# Mutating an antibody against a Bacteroidota response regulator domain

A lysine on one helix of the target, surrounded by antibody aspartates, was the most distinctive residue of this site. The target was a response regulatory domain-containing protein from Bacteroidota, possibly just one domain of it, and the binder was an antibody Fv. Nothing was measured in the laboratory: all structures and effects on binding were computed.

Target: MLSPLRILVAEDEDTNYLYLSALLTRFNHSVFRAVNGKEAVDFIRETDDVDLVLMDIKMPVLNGYDALKLIKKLKPYLPVVAQTAYALSDDEQNIRAAGFDGYIAKPIMKNQLVNIIDSIHKH

Starting antibody: VH: EVQLQQPGPVLVKPGASVRMSCKASGYTFTRHQMNWVKQSHGKSLEWIGIINPRNGDTKYNQKFKGKATLTVDTSSSTAYMELNSLTSEDSAVYYCTRTASEYSSALGMDYWGQGTSVTVSS VL: DVVLTQTPLSLPVNIGDQASISCKSTKSLLDSDGDSLLDWYLQKPGQSPQLLIYLARYNRSGVPDRFSGSGSGTDFTLKISRVEAEDLGVYYCFQFGNGYTFGSGTKLEIK

Backbone model:
């Protein structure tokens, strides 16, 4: 039994967003988009009922690290999962030190996406 | 759409009290703290105090302790400010404004009411 | 108590000019994250104040890029790269690092 979530996807590349949106919608999640970190912060400011943010680290205007800091100031308990192009050990350490609640490497696989969402919200 | 609706101008006598409302809509009332701000004739702005609608906790500018009382009614999503023992120095426009953050003043007071003008006539 | 001193108190400009407004705090406004706990507000004639800049340097949604905030700790600047008619009004800095204090305001007006 799936628990539908309201998920903000912060992703500036249309092809990446369309893939994530199609995948998340297929699992009955509601998906919203921000095309940069500033839009992500603005959306969280205006929308109280978001369950999860999937945040691309590398974005224009306001990068994912700065966006995370501002979102956590707005809603400290809102889970924010990082998306990155490569799963290098240095990237993982920086991601955890910044305060992301989780991490997923591109290309995002169906089972990994399901697993990270379940691990963050089922506990 | 976030809105903070305040009543129009009021005329009151010295020594009286006035209670003004701030009706919130377009957001979850209990997830944003409410500030009150005084604007005296001319242009100065003074922060009066803040109330947490979740539990009713308040903090006041020391200048307004004993003068202003902040309350909320969560069932109607309305914040209130009462000013007592009015004098001509209390004649001003009073704004309500919410914090963006649930737990701190970070990211600003992002939505403001249109203000209530209070005139205390001798 | 923290005092915010704004200069100038009145700033006459022509449309298209650059404008620069200063706010100086008697105490440091830095938090543990390295952010300065200072906002900028604009009050246009006949309107309520509106948030422009938060944490000294981040633009609120809908605020054009010609507005920028800078400075850290005690000394802060708001710049407008090309003034437009809609930018006229009174600008206030506001601090929440130690108590809650507005600056006295800077009126941006046409020469």
């Amino acid at each position: 039994m799936l628990s539908p979530l309201r998920i903000l996807v912060a992703e500036d590349e249309d092809t990446n967003y369309l893939y994530l949106s199609a995948l998340l919608t297929r699992f009955n999640h509601s998906v919203f988009r921000a095309v940069n970190g500033k839009e992500a912060v603005d959306f969280i400011r205006e929308t109280d009922d978001v369950d999860l943010v999937l945040m691309d680290i590398k974005m224009p205007v306001l990068n994912g690290y700065d966006a995370l800091k501002l979102i956590k100031k707005l809603k400290p308990y809102l889970p924010v999962v990082a998306q990155t192009a490569y799963a290098l050990s240095d990237d993982e350490q920086n991601i955890r030190a910044a305060g992301f609640d989780g991490y997923i490497a591109k290309p995002i696989m169906k089972n990994q996406l399901v697993n990270i969402i379940d691990s963050i919200h089922k506990h | 759409e976030v809105q903070l609706q305040q009543p129009g101008p009021v005329l009151v006598k010295p020594g009286a009290s006035v209670r003004m409302s701030c009706k919130a809509s377009g957001y979850t009332f209990t997830r944003h703290q409410m500030n009150w701000v005084k604007q005296s004739h001319g242009k100065s702005l003074e922060w009066i105090g803040i109330i947490n609608p979740r539990n009713g906790d308040t903090k006041y500018n020391q200048k307004f302790k004993g003068k202003a009382t902040l309350t909320v009614d969560t069932s109607s999503s309305t914040a209130y400010m009462e000013l007592n023992s009015l004098t001509s120095e209390d004649s001003a426009v009073y704004y309500c404004t919410r914090t963006a953050s649930e737990y701190s003043s970070a990211l600003g007071m992002d939505y403001w009411g249109q203000g209530t003008s209070v005139t205390v006539s001798s | 108590d923290v005092v915010l001193t704004q200069t100038p108190l009145s700033l006459p400009v022509n449309i298209g000019d650059q404008a620069s407004i200063s706010c100086k705090s008697t105490k440091s406004l830095l938090d543990s994250d390295g952010d300065s706990l200072l906002d900028w507000y604009l009050q246009k004639p006949g309107q309520s104040p509106q948030l422009l800049i938060y944490l000294a340097r981040y633009n609120r949604s809908g605020v054009p890029d010609r507005f920028s905030g800078s400075g850290s700790g005690t000394d802060f600047t708001l710049k407008i790269s090309r003034v437009e008619a809609e930018d006229l009004g009174v600008y206030y800095c506001f601090q929440f690092g130690n108590g809650y204090t507005f600056g006295s305001g800077t009126k941006l007006e046409i020469k």

Numbering runs sequentially along each chain, not by an antibody scheme. Residues marked heavy or light belong to the antibody.

That lysine, target K73, formed salt bridges with light D31, D33 and D35. Heavy CDR-H3 lay against target L70, K73 and L74, CDR-H1 met target D48, and light CDR-L2 ran along target D42, R45, E46 and K69. Each variant was made from the working design, the best so far, and compared with it.

## Light G97→A

Light G97, in CDR-L3, had no stable contact with the target. Adding a methyl group was predicted to be tolerated, with no clear gain. Alanine made no contact either, so the position seemed to lie outside the interface. Glycine stayed.

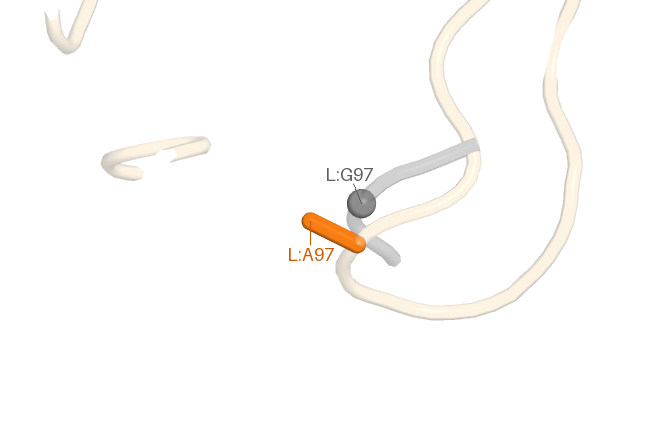
Light G97→A, with no target residue near enough to draw; close-ups show the old side chain in gray, the new in orange and target residues in blue. Only one of the repeated predictions is pictured each time, with dashes for its possible hydrogen bonds; some don't hold up in repeat predictions, and the text doesn't count them.

## Heavy S101→T

Heavy S101, in CDR-H3, hydrogen-bonded to the backbone of target K73 and rested against L74. Predicted binding was weaker with threonine, and serine was kept. The variant could not be placed reliably, so its contacts were unknown. Threonine retains the hydroxyl, but its extra methyl may have crowded a close approach to the target backbone.

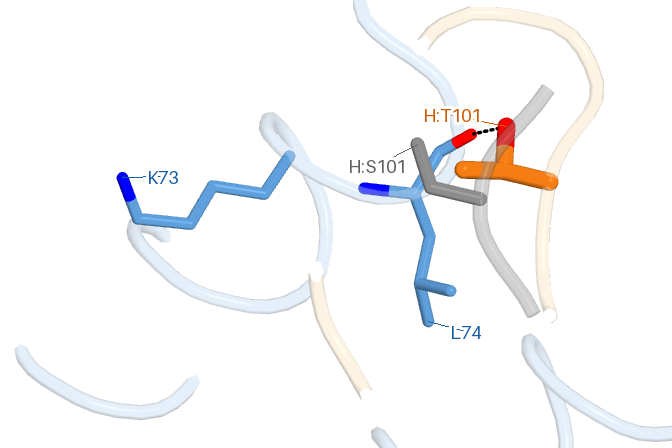
Heavy S101→T beside target K73 and L74.

## Light Y100→F

Light Y100, in CDR-L3, did not consistently reach the target. The calculation had no real preference between it and phenylalanine, so tyrosine remained. The new ring also made no contact. Elsewhere, heavy S104 replaced heavy S101 in bonding to the target K73 backbone, and light R60 stopped leaning on target R45, apparently at no net cost.

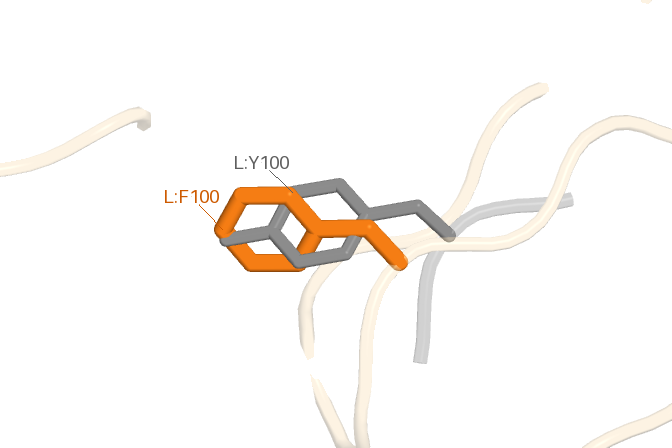
Light Y100→F, with no target residue within drawing range.

## Heavy R31→Y

Heavy R31, in CDR-H1, lay against target D48 and hydrogen-bonded to its backbone, but also sat near the positive target K75. Tyrosine was expected to enhance affinity and entered the working design. It kept the packing against D48 without the hydrogen bond. In this pose, a neutral ring may have supplied similar surface while avoiding repulsion from K75.

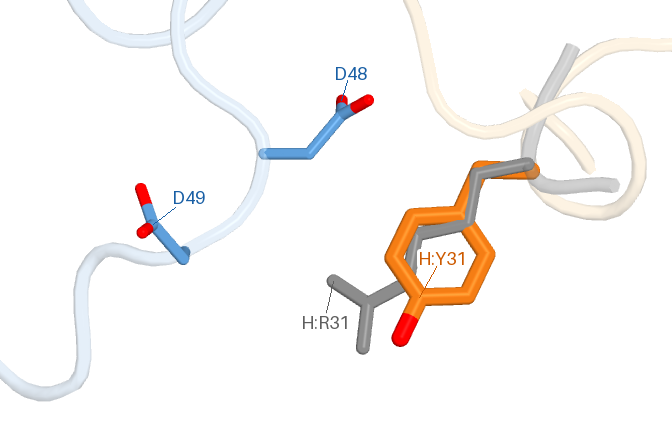
Heavy R31→Y near target D48 and D49.

## Heavy Y31→T

The new heavy Y31 rested on target D48. Threonine in its place was disfavored by the calculation, and tyrosine stayed. The shorter side chain only grazed D48, and heavy H32 lost its hydrogen bond to that residue. Neutrality alone was therefore insufficient, and reach probably mattered too.

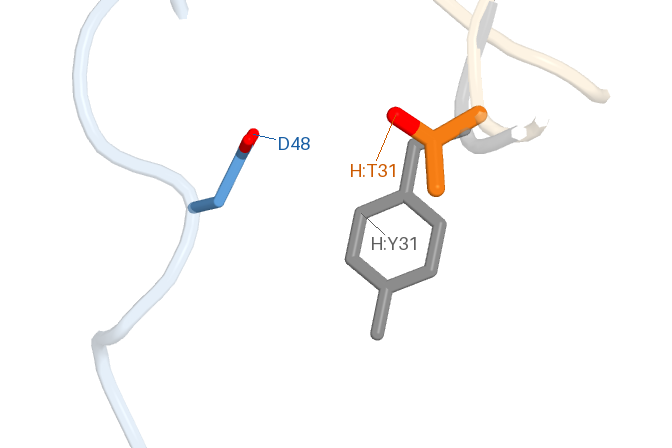
Heavy Y31→T next to target D48.

## Light S61→A

Light S61, in CDR-L2, sat against target D42. Removing its hydroxyl left predicted binding about the same, and the mutation was not adopted. Alanine made the same contact, suggesting that a small side chain was enough.

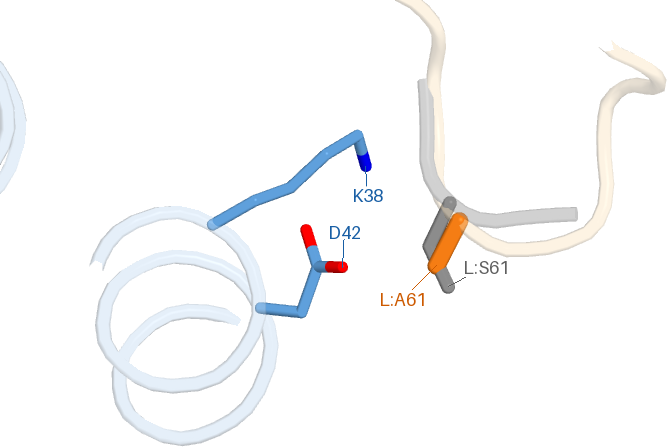
Light S61→A with target K38 and D42.

## Light D33→N

Light D33, in CDR-L1, was salt-bridged to target K73. Asparagine was predicted to weaken binding, so aspartate was retained. The amide only brushed the lysine. Because the two side chains are nearly the same shape, the missing negative charge was the likely cause.

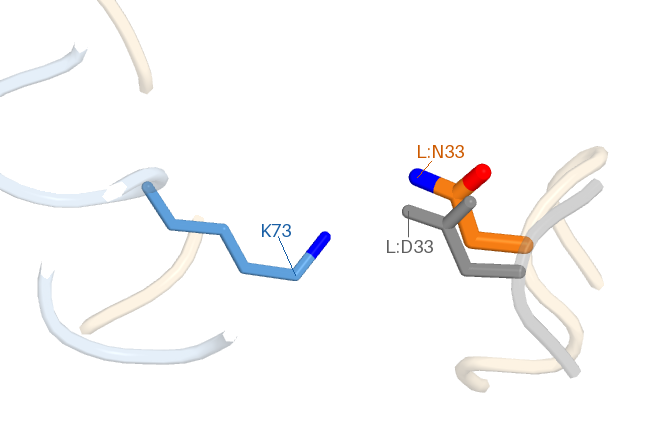
Light D33→N facing target K73.

## Heavy M109→P

Heavy M109, near the end of CDR-H3, made no lasting contact with the target. Predicted binding was far stronger with proline, which was carried forward.

Proline did not touch the target either, but other contacts shifted. Heavy E102 settled against target K75, while also nearing the like-charged D48. Heavy Y31 and H32 let go of D48, and heavy Y103 left target P76. These changes did not explain so large a gain. Proline restricts the backbone and may have held CDR-H3 in a shape suited to the site.

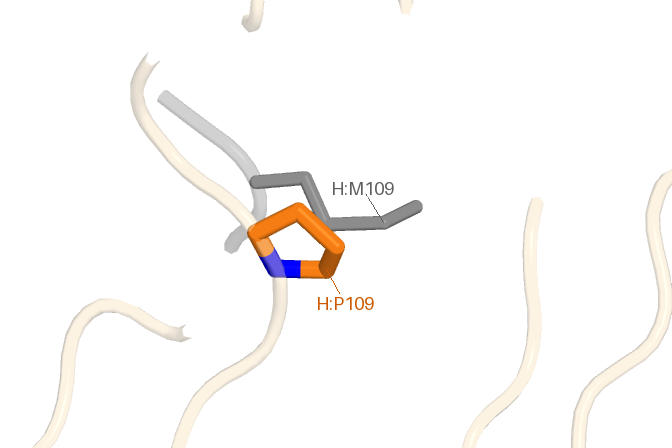
Heavy M109→P, too far from the target for any of its residues to be drawn.

## Light Y54→L

Light Y54, a framework residue just before CDR-L2, packed against target L70. Leucine was predicted to be severely damaging, and tyrosine was kept. The replacement made only glancing contact with target R45 and L70, and light R60 lost its packing on R45. Leucine is hydrophobic too, but probably could not fill the space of the longer, flat ring.

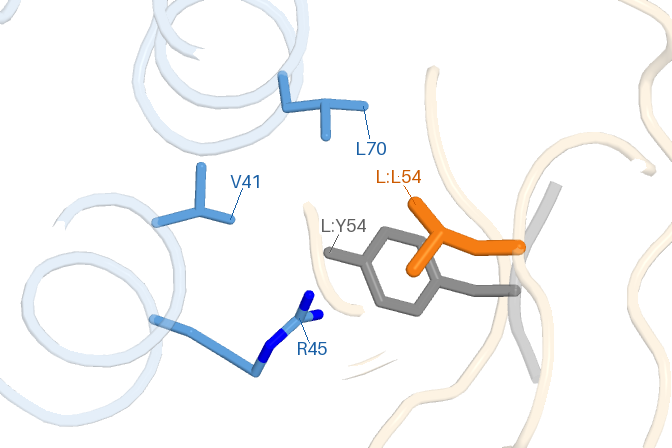
Light Y54→L among target V41, R45 and L70.

## Heavy Y27→K

Heavy Y27, in CDR-H1, only skimmed target D48. The calculation favored lysine, which joined the working design.

The lysine had no persistent target contact, so a direct salt bridge could not be credited. Instead, heavy T28 packed against target D48, and target E46 gained a salt bridge from light R60 and a hydrogen bond from light S61. Heavy E102 lost a salt bridge to target K75. The benefit may have come from a small resettling of the whole antibody.

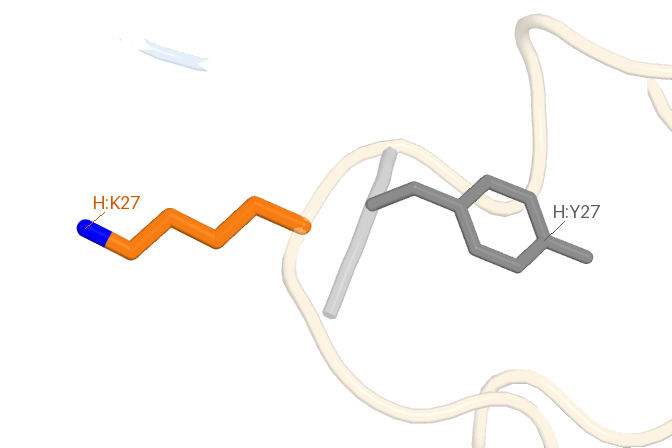
Heavy Y27→K, with the old binder overlaid on the new pose and no target residue close enough to draw.

## Light N59→S

Light N59, in CDR-L2, hydrogen-bonded through its backbone to target K38. Serine was expected neither to enhance nor to reduce affinity appreciably, and asparagine remained. The serine lay only loosely against target K38 and D42, and light R60 lost its salt bridge to E46. Those polar contacts apparently contributed little.

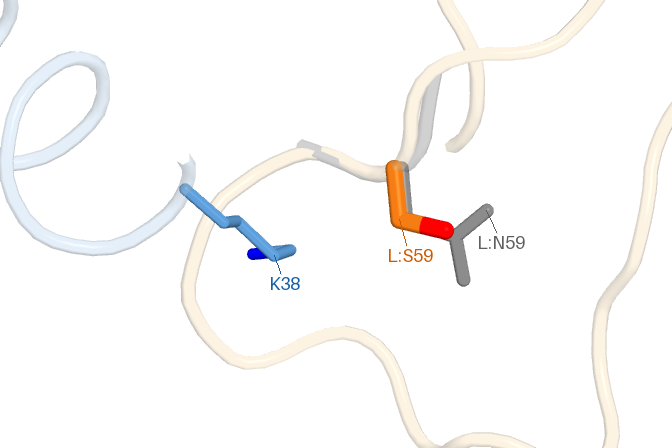
Light N59→S near target K38.

## Light R60→Y

Light R60 formed a salt bridge with target E46 while lying against the like-charged R45. Predicted binding hardly moved with tyrosine, so arginine stayed. The ring still packed on R45, but the salt bridge went, as did the bond from light N59 to target K38. Lost attraction and relieved repulsion may have roughly cancelled.

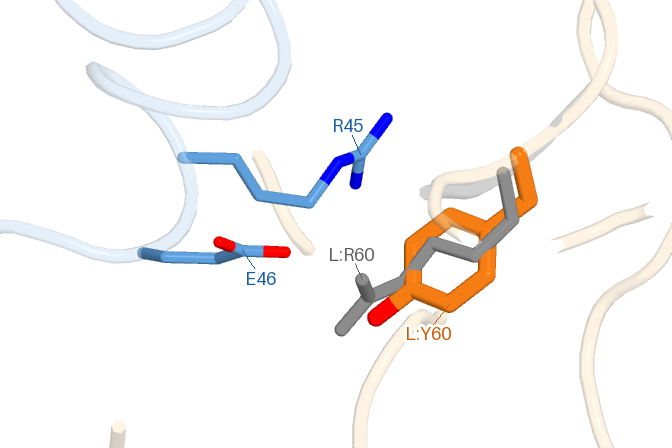
Light R60→Y alongside target R45 and E46.

## Light S61→T

By now light S61 both touched target D42 and hydrogen-bonded to E46. Threonine was predicted to be tolerated but offered no advantage, and was not kept. It packed against both acids and moved its hydrogen bond to D42. Together with the earlier alanine, this suggested a position that accepted various small side chains.

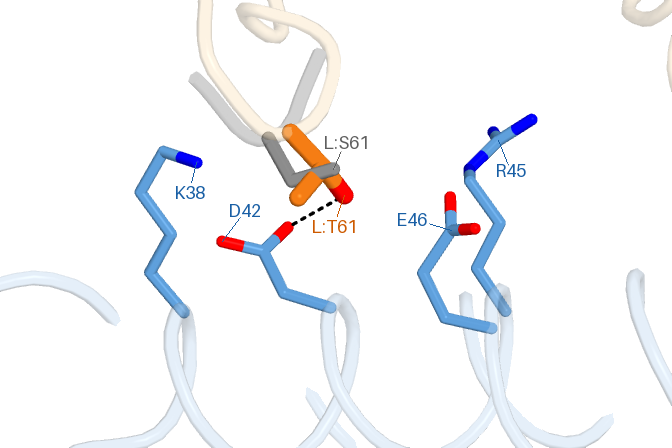
Light S61→T with target K38, D42, R45 and E46.

## Heavy Y31→K

Heavy Y31 no longer held any steady contact with the target. With lysine, predicted binding was essentially unchanged, and tyrosine remained. Lysine made no contact either, although heavy E102 was no longer close to target D48. A positive charge was thus acceptable here, probably because the position had moved out of the interface since arginine was replaced.

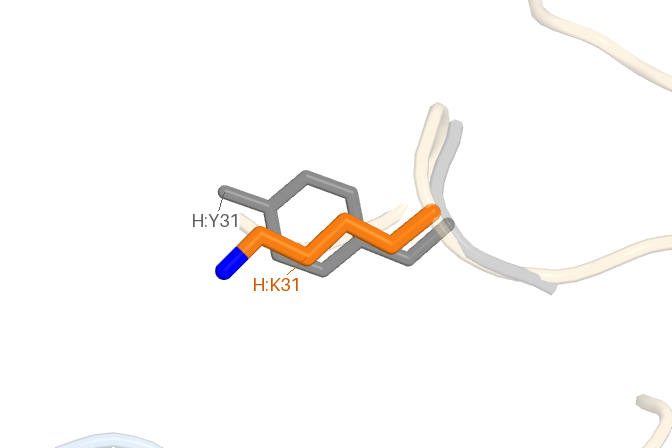
Heavy Y31→K, with no target residue near enough to show.

## Light D33→E

Light D33 still paired with target K73. The calculation rated glutamate about equal, leaving aspartate in place. The longer acid preserved the salt bridge. Set beside the asparagine variant, this implied that charge mattered more than exact length.

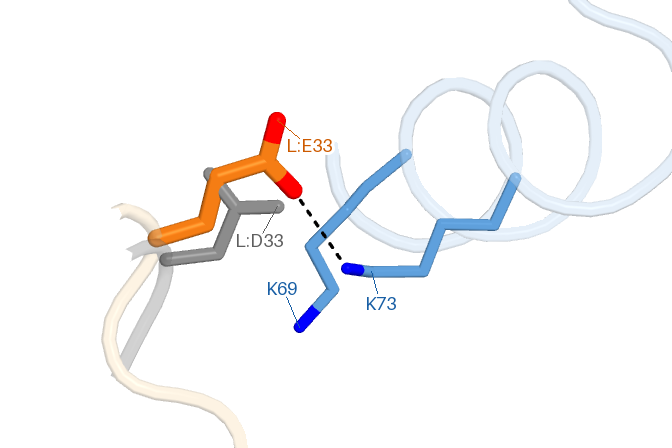
Light D33→E near target K69 and K73.

## The final design

The best design carried heavy Y27→K/R31→Y/M109→P and an unchanged light chain. Its predicted binding was far stronger than that of the starting antibody, and its interface was modelled with confidence.

Final antibody: VH: EVQLQQPGPVLVKPGASVRMSCKASGKTFTYHQMNWVKQSHGKSLEWIGIINPRNGDTKYNQKFKGKATLTVDTSSSTAYMELNSLTSEDSAVYYCTRTASEYSSALGPDYWGQGTSVTVSS VL: DVVLTQTPLSLPVNIGDQASISCKSTKSLLDSDGDSLLDWYLQKPGQSPQLLIYLARYNRSGVPDRFSGSGSGTDFTLKISRVEAEDLGVYYCFQFGNGYTFGSGTKLEIK

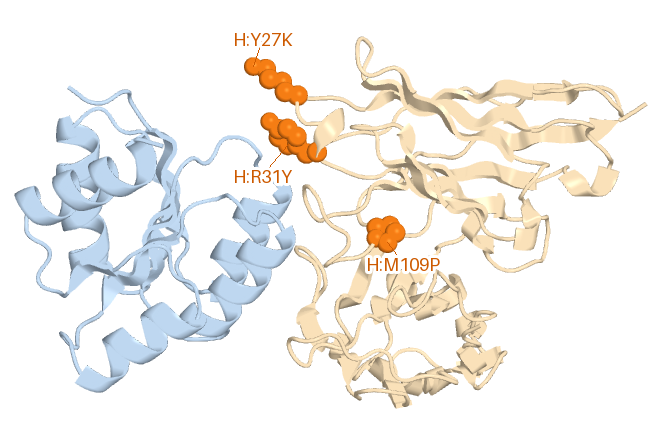
The final complex, with the target in pale blue, the binder in pale orange and side chains that differ from the start as orange spheres.

## What this target wants

The predictions favor acidic side chains around target K73 and K69. Light D31, D33 and D35 supplied them, though only position 33 was varied, and it accepted either acid. They also favor an aromatic ring at light 54 against target L70, and a small serine at heavy 101 beside the K73 backbone. Heavy L107 on target K73 and L74, heavy D110 paired with target R45, and light Y58 on target K69 and L70 persisted but were not tested.

Away from direct contact, the calculations favor proline at heavy 109 above all, then lysine at heavy 27. Tyrosine was preferred at heavy 31 while that position touched target D48. Light 59 to 61 tolerated the mutations tried. The changes to avoid, by prediction, are neutralizing light 33, shrinking light 54 to leucine, and placing threonine at heavy 101 or, while it contacts the target, at heavy 31.